# Fitting a minibinder to a fungal thioesterase domain

How does a small protein grip a surface that mixes exposed backbone, greasy side chains and charges? Polar groups that give up water need new partners, while nonpolar ones need a close fit. That is the problem posed by our target, a thioesterase domain-containing protein from Agaricales. Every structure and binding outcome here is computed, and nothing has been measured.

Target sequence: MTLNSLSGLPDVNSSSMAKRIYGNVSDEEKRLCARILAHFIGTPNTSYGADIGEKIKLTRIDVYPRAPNVPETHDPSYVTMDKSDSSLQGTVTSRSQASLDLEARTVCEITVTKEMCNIHGVLHGGCAMYMMDPCSVCALVALGVAIGTDGSGVSQTMFTQWHRPAPEGAELSIIATTVATNGYIRSSRCEIRDRKTNVLYVSCIHSIVNVASKWGKGQGHNSTNGPVRSKL

Starting binder: MSSSKDTITLFAAKLPSQKELSAFIYDNDRQILEVPRSEIKTVDEQIRIVKKIPKEELPSKDDVLRLLRLLKEEGIFEKLFE

The predicted pose of the binder on its target:
Amino acid sequence: MTLNSLSGLPDVNSSSMAKRIYGNVSDEEKRLCARILAHFIGTPNTSYGADIGEKIKLTRIDVYPRAPNVPETHDPSYVTMDKSDSSLQGTVTSRSQASLDLEARTVCEITVTKEMCNIHGVLHGGCAMYMMDPCSVCALVALGVAIGTDGSGVSQTMFTQWHRPAPEGAELSIIATTVATNGYIRSSRCEIRDRKTNVLYVSCIHSIVNVASKWGKGQGHNSTNGPVRSKL
Amino acid sequence: MSSSKDTITLFAAKLPSQKELSAFIYDNDRQILEVPRSEIKTVDEQIRIVKKIPKEELPSKDDVLRLLRLLKEEGIFEKLFE
Repeated sequence: MTLNSLSGLPDVNSSSMAKRIYGNVSDEEKRLCARILAHFIGTPNTSYGADIGEKIKLTRIDVYPRAPNVPETHDPSYVTMDKSDSSLQGTVTSRSQASLDLEARTVCEITVTKEMCNIHGVLHGGCAMYMMDPCSVCALVALGVAIGTDGSGVSQTMFTQWHRPAPEGAELSIIATTVATNGYIRSSRCEIRDRKTNVLYVSCIHSIVNVASKWGKGQGHNSTNGPVRSKL
Repeated sequence: MSSSKDTITLFAAKLPSQKELSAFIYDNDRQILEVPRSEIKTVDEQIRIVKKIPKEELPSKDDVLRLLRLLKEEGIFEKLFE
């Protein structure tokens, strides 16, 4: 826990919001992730888009073992059942807790309002990009909070596909999952889906550069600037 | 496209922030249940516990039960937590 670097974060004393965050991390970790998201978004009049961004609610945080067919996966015991035919795959090993390769997943929620829409009454593509920026990084932050590292950084790329228009009034889930979590460049997969129907509206791969670069695989950056970039 | 399967997965793992190993049950990539090792019972008792969860709280309940029954048949449920 690195609370000292976080003393300047916004107070989310609206504890009912923090208490309504679901998932498998501690209440303290949930509150910290919510405070970091709020800091990244900022306030109306001081940060771009904050009048929309402050309506985004972090609702779920999960940290879990990476799926075993990823080459970097090391070893939880697991069993996967295919729902269609009940076939099983998996590994049962006596050293399931020896080395974990973890992912994090976050869910943020927001309802499409008129000011978020283009002239056709559907979610503006730029608004979707704006929301996915902080929300996709939230998964990397959540992983970092769970393992004691800095998950934040500076955006390098956002590759986005718009699949279907999201109408005004749509209740959105903004779902982010960590992808590349070791090294200088880290990435998150982010999706905007209808909360009720699960229809996919937008998808994105967001790559960020960890400016500290302290935890990259084999990386030794001579960055001496300290923790000033602990903010999203 | 290899990742189009619709799945239920049980992981047995210990998070850095936790003192004990847990079962994590995922519907595809969504966590739907987490049970600490100290609360994990025999597979028969776990089936009974899951049956008591209202379907409104666990929409994937039938799939979770099917997984648990398969783990019972294969005799591997308890081995995941050793």

The binder's first strand pairs with the target backbone from Ser77 to Lys83, while its second helix covers the target's Val79, Met81 and Leu88. Each variant is compared with the parent, the best design so far, which stays in place unless a variant beats it.

## 1. A13D

What does A13D do in the binder's first strand? It comes out behind in the prediction. Ala13 rests against the target's Leu100, whereas the variant has no reliable pose. A carboxylate probably pays too much to shed water beside that leucine.

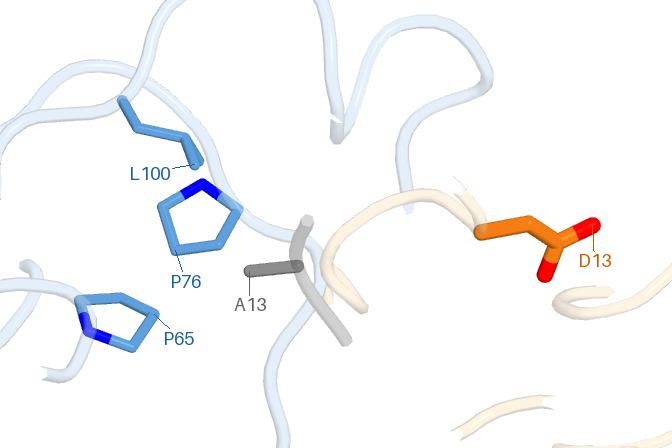
A13D laid onto the parent's pose near Pro65, Pro76 and Leu100, with the old side chain gray, the new orange and target residues blue. These views use one predicted model apiece and draw its polar contacts as dashes; the description keeps to bonds found in a majority of the models.

## 2. L15E and D63N

How do L15E, in a loop, and D63N, in the second helix, fare together? The prediction puts them behind. In the parent, Leu15 touches the target's Leu102, and Asp63 forms a salt bridge with its Lys83. The variant cannot be placed confidently, and losing either the nonpolar contact or the charge pair could be responsible.

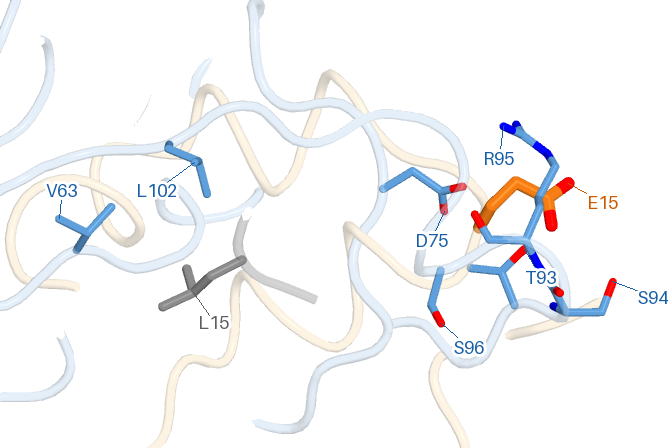
L15E laid onto the parent's pose, with the target's Val63, Arg95 and Leu102.

## 3. P16Y and E82N

What about the loop substitutions P16Y and E82N? This variant comes out behind in the prediction. Pro16 lies against the target's Leu102 and Ile147, while Glu82 has no stable partner. No dependable pose emerges. Replacing a compact, rigid proline with a large ring is the likelier cause, though it is not tested alone.

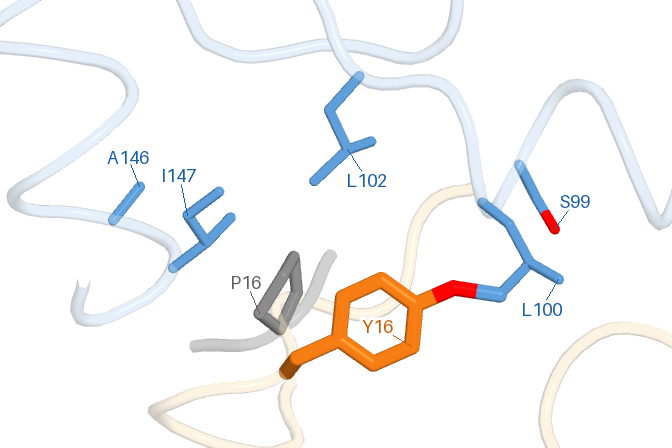
P16Y with the target's Leu100, Leu102 and Ile147.

## 4. L67V and L71I

What happens with L67V and L71I in the second helix? The predicted result is about level. Val67 keeps the leucine's contact with the target's Met81, but Ile71 lets go of its Val79. The pose shifts, trading contacts along the first strand for others, including binder Leu15 against target Pro65. These gains and losses may cancel.

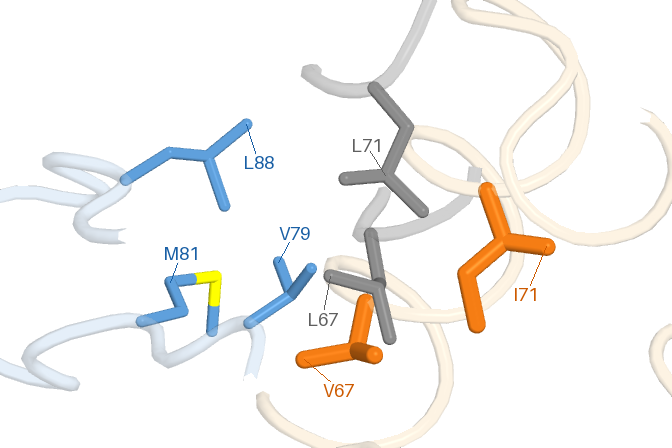
L67V and L71I with the target's Val79, Met81 and Leu88.

## 5. I8Y and Q31M

How does the binder take I8Y and Q31M, in its first and third strands? It comes out far ahead in the prediction, and this variant becomes the parent. Tyr8 retains the backbone hydrogen bond to the target's Met81 and the packing on Lys83, but stops packing on Met81.

Gln31 hydrogen-bonds to the target's Asn24; Met31 instead lies against its Tyr64 and bonds through the backbone to its Arg105. Binder Leu15 also reaches the target's Tyr64 and Pro65, while binder Asp63 loses its salt bridge. A better-covered nonpolar patch may explain the gain, but neither substitution can be credited alone.

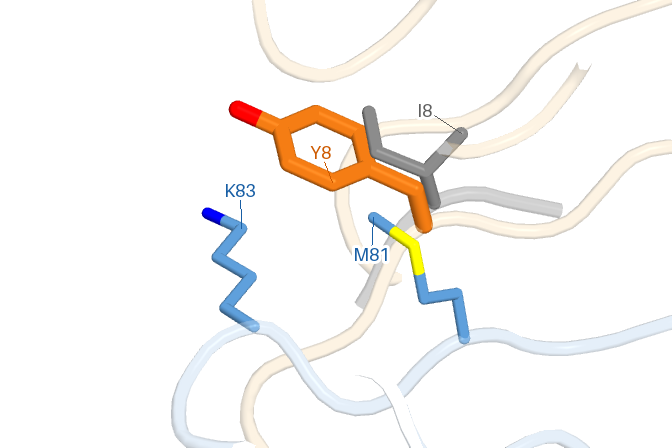
I8Y with the target's Met81 and Lys83, the old binder laid onto the new pose.

## 6. S3D and E82K

What do S3D and E82K do at the binder's two ends? The prediction hardly moves. Neither Ser3 nor Asp3 holds a target contact, and Lys82 gives up the glutamate's packing on the target's Ser94. Both charges probably remain in water.

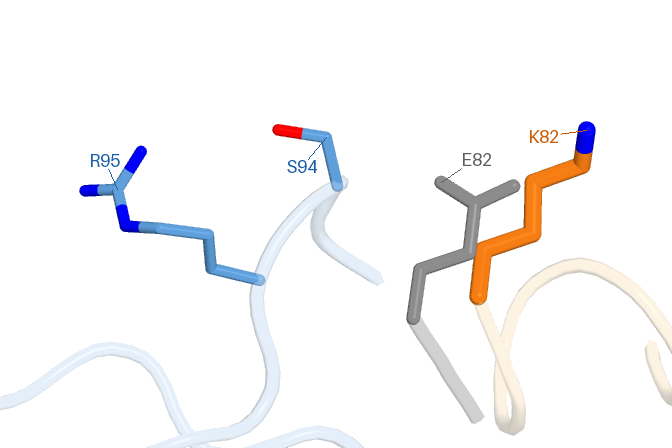
E82K with the target's Ser94 and Arg95.

## 7. F24Q and D63E

Where do F24Q, in the second strand, and D63E, in the second helix, leave us? Far behind in the prediction. Phe24 covers the target's Tyr64 and Pro65, while Asp63 only grazes its Met81. The variant has no trustworthy pose. Since glutamate preserves the charge, suspicion falls on exchanging an aromatic face for a polar amide.

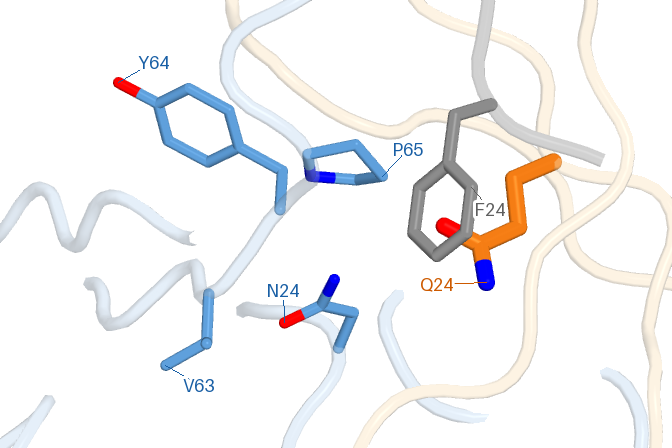
F24Q with the target's Val63, Tyr64 and Pro65.

## 8. E82Y

What does E82Y do at the binder's last residue? Variant and parent finish about even in the prediction. Glu82 touches the target's Ser94, while Tyr82 merely brushes its Arg95. A large ring seems to add little without a surface to cover.

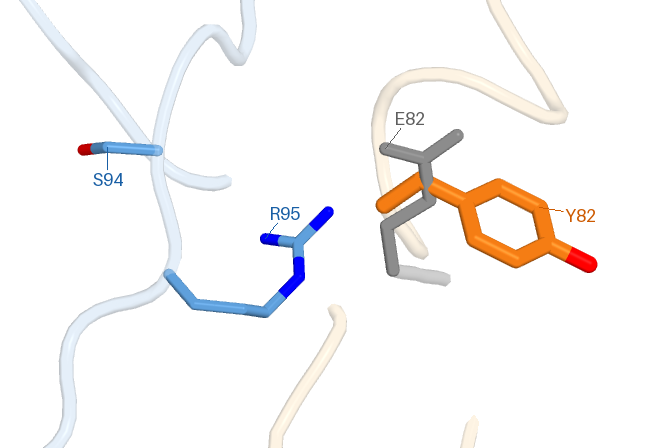
E82Y with the target's Ser94 and Arg95.

## 9. F11L

How does F11L fare in the first strand? It comes out ahead in the prediction and is carried forward. Phe11 touches the target's Pro65, Pro68, Pro76, Ser77 and Tyr78; Leu11 keeps only Pro65 and Tyr78. The contacts alone do not explain the gain. Perhaps a smaller, more flexible nonpolar side chain fits with less strain.

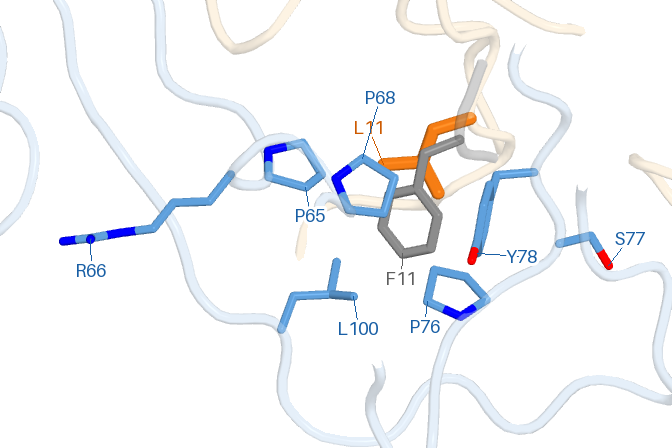
F11L with the target's Pro65, Pro68, Pro76 and Tyr78.

## 10. D6N and Y8I

What follows from D6N, just before the first strand, together with Y8I? The pair comes out ahead in the prediction, giving a new parent. Asn6 loses the aspartate's salt bridge to the target's Lys83 but keeps the backbone bond and packing. Ile8, like the tyrosine, contacts the target's Met81 and Lys83. Binder Thr9 and Ala13 gain packing on target Thr80 and Pro76, respectively, suggesting a better-seated strand.

With isoleucine restored, the earlier gain from I8Y and Q31M looks more likely to have come from Met31.

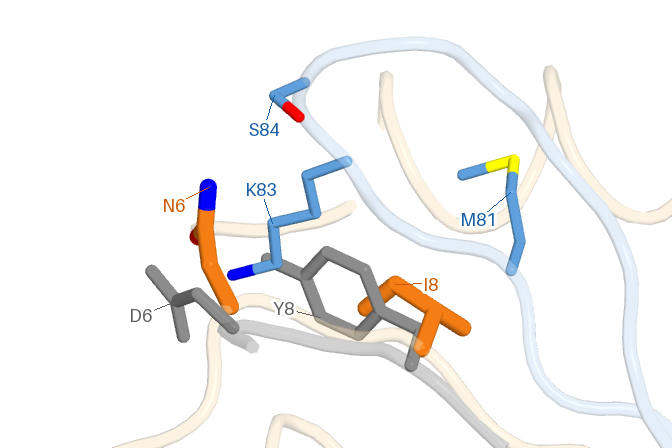
Y8I and D6N with the target's Met81, Lys83 and Ser84.

## 11. A13M and L70Y

What comes of A13M in the first strand and L70Y in the second helix? The variant falls far behind in the prediction. Met13 exchanges the alanine's contact with the target's Pro76 for Pro65 and Leu100. Leu70 sits on the target's Met81, Ser86 and Leu88, but Tyr70 moves to Gln89 and Gly90, bonding to the glycine backbone. That bond may be poor payment for the lost nonpolar packing, though either larger side chain could be at fault.

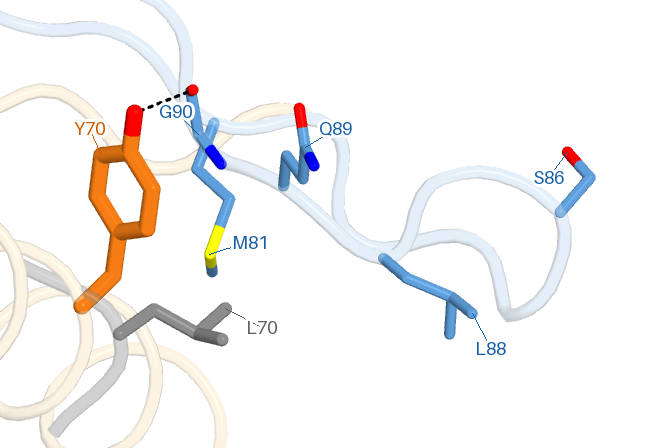
L70Y with the target's Met81, Leu88, Gln89 and Gly90.

## 12. T9L and L80Q

How about T9L in the first strand with L80Q in the third helix? They come out behind in the prediction. Leu9 keeps the threonine's packing but has no hydroxyl to bond with the target's Thr80. Gln80 leaves the target's Ser77, Tyr78 and Val79, where the leucine sits, and only skims Thr93 and Ser94. Either loss could loosen the strand pairing.

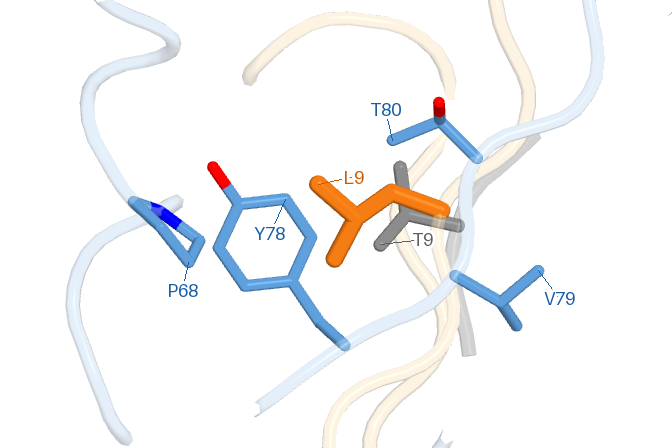
T9L with the target's Pro68, Tyr78 and Thr80.

## 13. Y26D and D29K

What is the effect of Y26D in the second strand and D29K in the following loop? The prediction places the variant far behind. In this parent, Tyr26 bonds to the backbone of the target's Pro65 and lies along Arg66 and Ala67, which Asp29 scarcely reaches. The variant finds no convincing pose. Aspartate probably cannot replace the tyrosine's reach and surface, although the charge reversal may contribute.

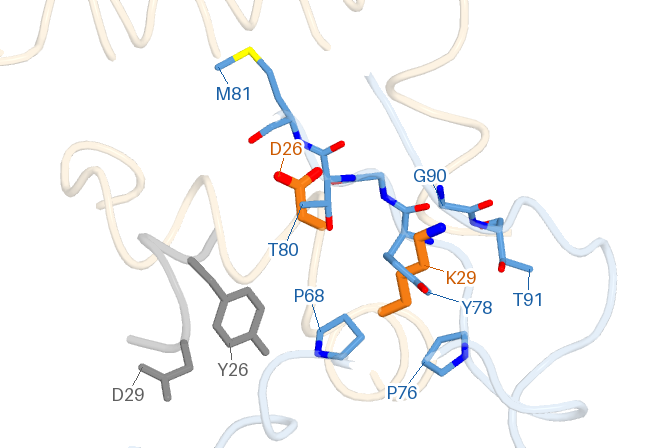
Y26D and D29K laid onto the parent's pose, with the target's Pro68, Tyr78 and Thr80.

## 14. N6Y and F24M

How do N6Y, before the first strand, and F24M, in the second, turn out? They come out far behind in the prediction. Tyr6 still touches the target's Lys83 but loses the asparagine's backbone bond. Met24 keeps the target's Pro65 but loses the phenylalanine's contact with Tyr64. The pose shifts, bringing binder Glu34 near the like-charged target Asp62. As with F24Q, the missing ring is a suspect, but again it has company.

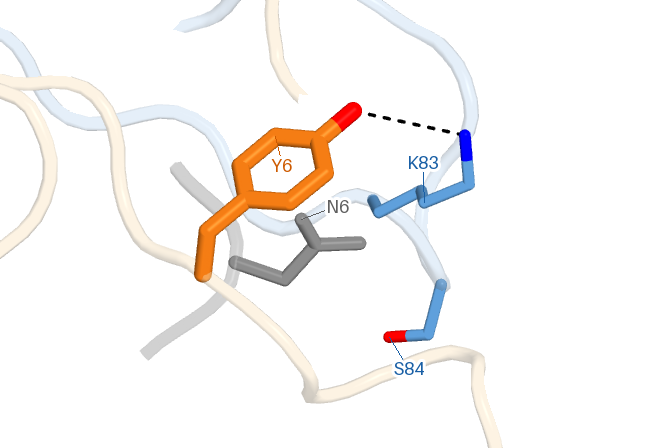
N6Y with the target's Lys83 and Ser84.

## 15. E74K

What does E74K do in the second helix? The prediction is essentially unchanged. Glu74 has no lasting target contact, whereas Lys74 reaches the target's Leu88, presumably with its hydrocarbon stem. Binder Ala13 loses target Pro76, which may offset any benefit.

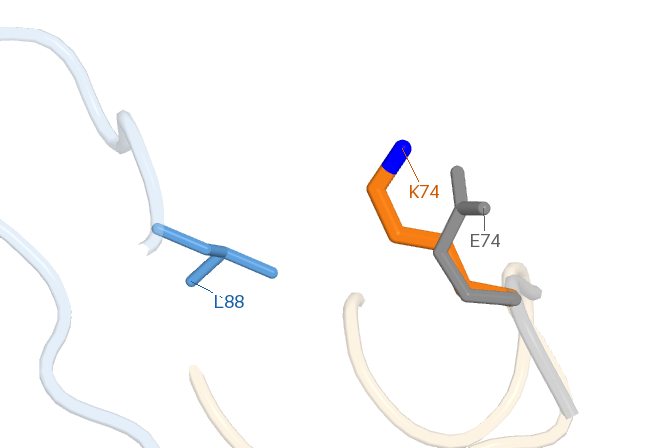
E74K with the target's Leu88.

## 16. L67K and R69K

And L67K with R69K, in the same helix? This pair lands far behind in the prediction. Position 69 makes no steady contact with either side chain. Lys67 keeps the leucine's contact with the target's Met81, adds Lys83, and bonds to the backbone of Asp82 and Asp85. Valine was tolerated here, so partly burying a charge likely costs more than the new bonds repay.

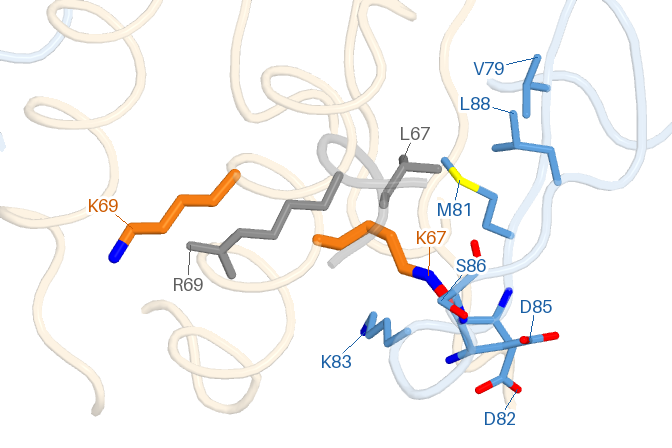
L67K and R69K with the target's Met81, Asp82, Lys83 and Asp85.

## 17. I76H and E82D

What do I76H, in the third helix, and E82D, at the chain's end, bring? The prediction is close to a tie. His76 drops the isoleucine's faint contacts with the target's Val79 and Val92. Asp82 trades a glancing contact with the target's Ser94 for a backbone bond to Arg95. Both positions appear peripheral.

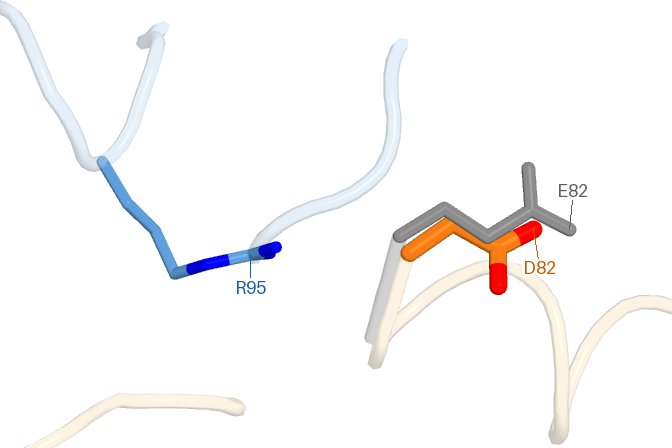
E82D with the target's Arg95.

## What the target asks of a binder

The best design is variant 10, which carries D6N, F11L and Q31M and comes out far ahead of the start in the prediction.

Final binder: MSSSKNTITLLAAKLPSQKELSAFIYDNDRMILEVPRSEIKTVDEQIRIVKKIPKEELPSKDDVLRLLRLLKEEGIFEKLFE

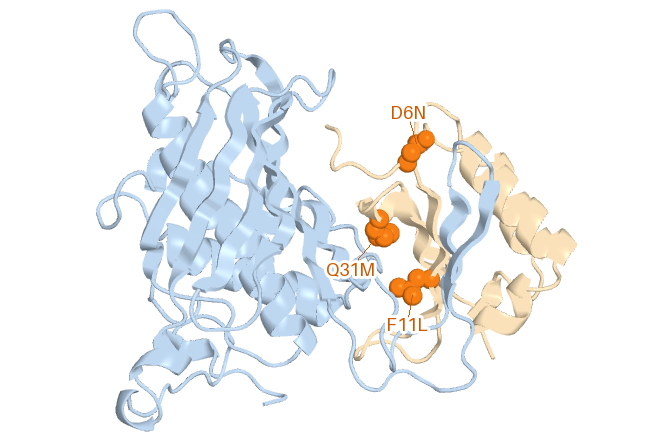
The final complex, with the target pale blue, the binder pale orange and side chains that differ from the start as orange spheres.

The predictions favor a binder strand whose positions 6, 8, 10 and 12 pair with the target backbone from Lys83 to Ser77. Along it, they favor leucine over phenylalanine at 11 and, less certainly, Asn6, Ile8, a hydroxyl at 9 and a small, uncharged residue at 13.

Around the target's Tyr64 and Pro65, the favored designs place nonpolar Leu15 and Met31 with aromatic Phe24 and Tyr26. Over its Val79, Met81 and Leu88, they keep aliphatic side chains at binder positions 67, 70 and 80. Most of these preferences rest on paired substitutions and remain inferences.

The predictions argue against putting charge into these nonpolar patches, adding bulk that displaces existing packing, or giving up that packing for extra hydrogen bonds. Changes at peripheral binder positions 3, 74, 76 and 82 offer little predicted gain.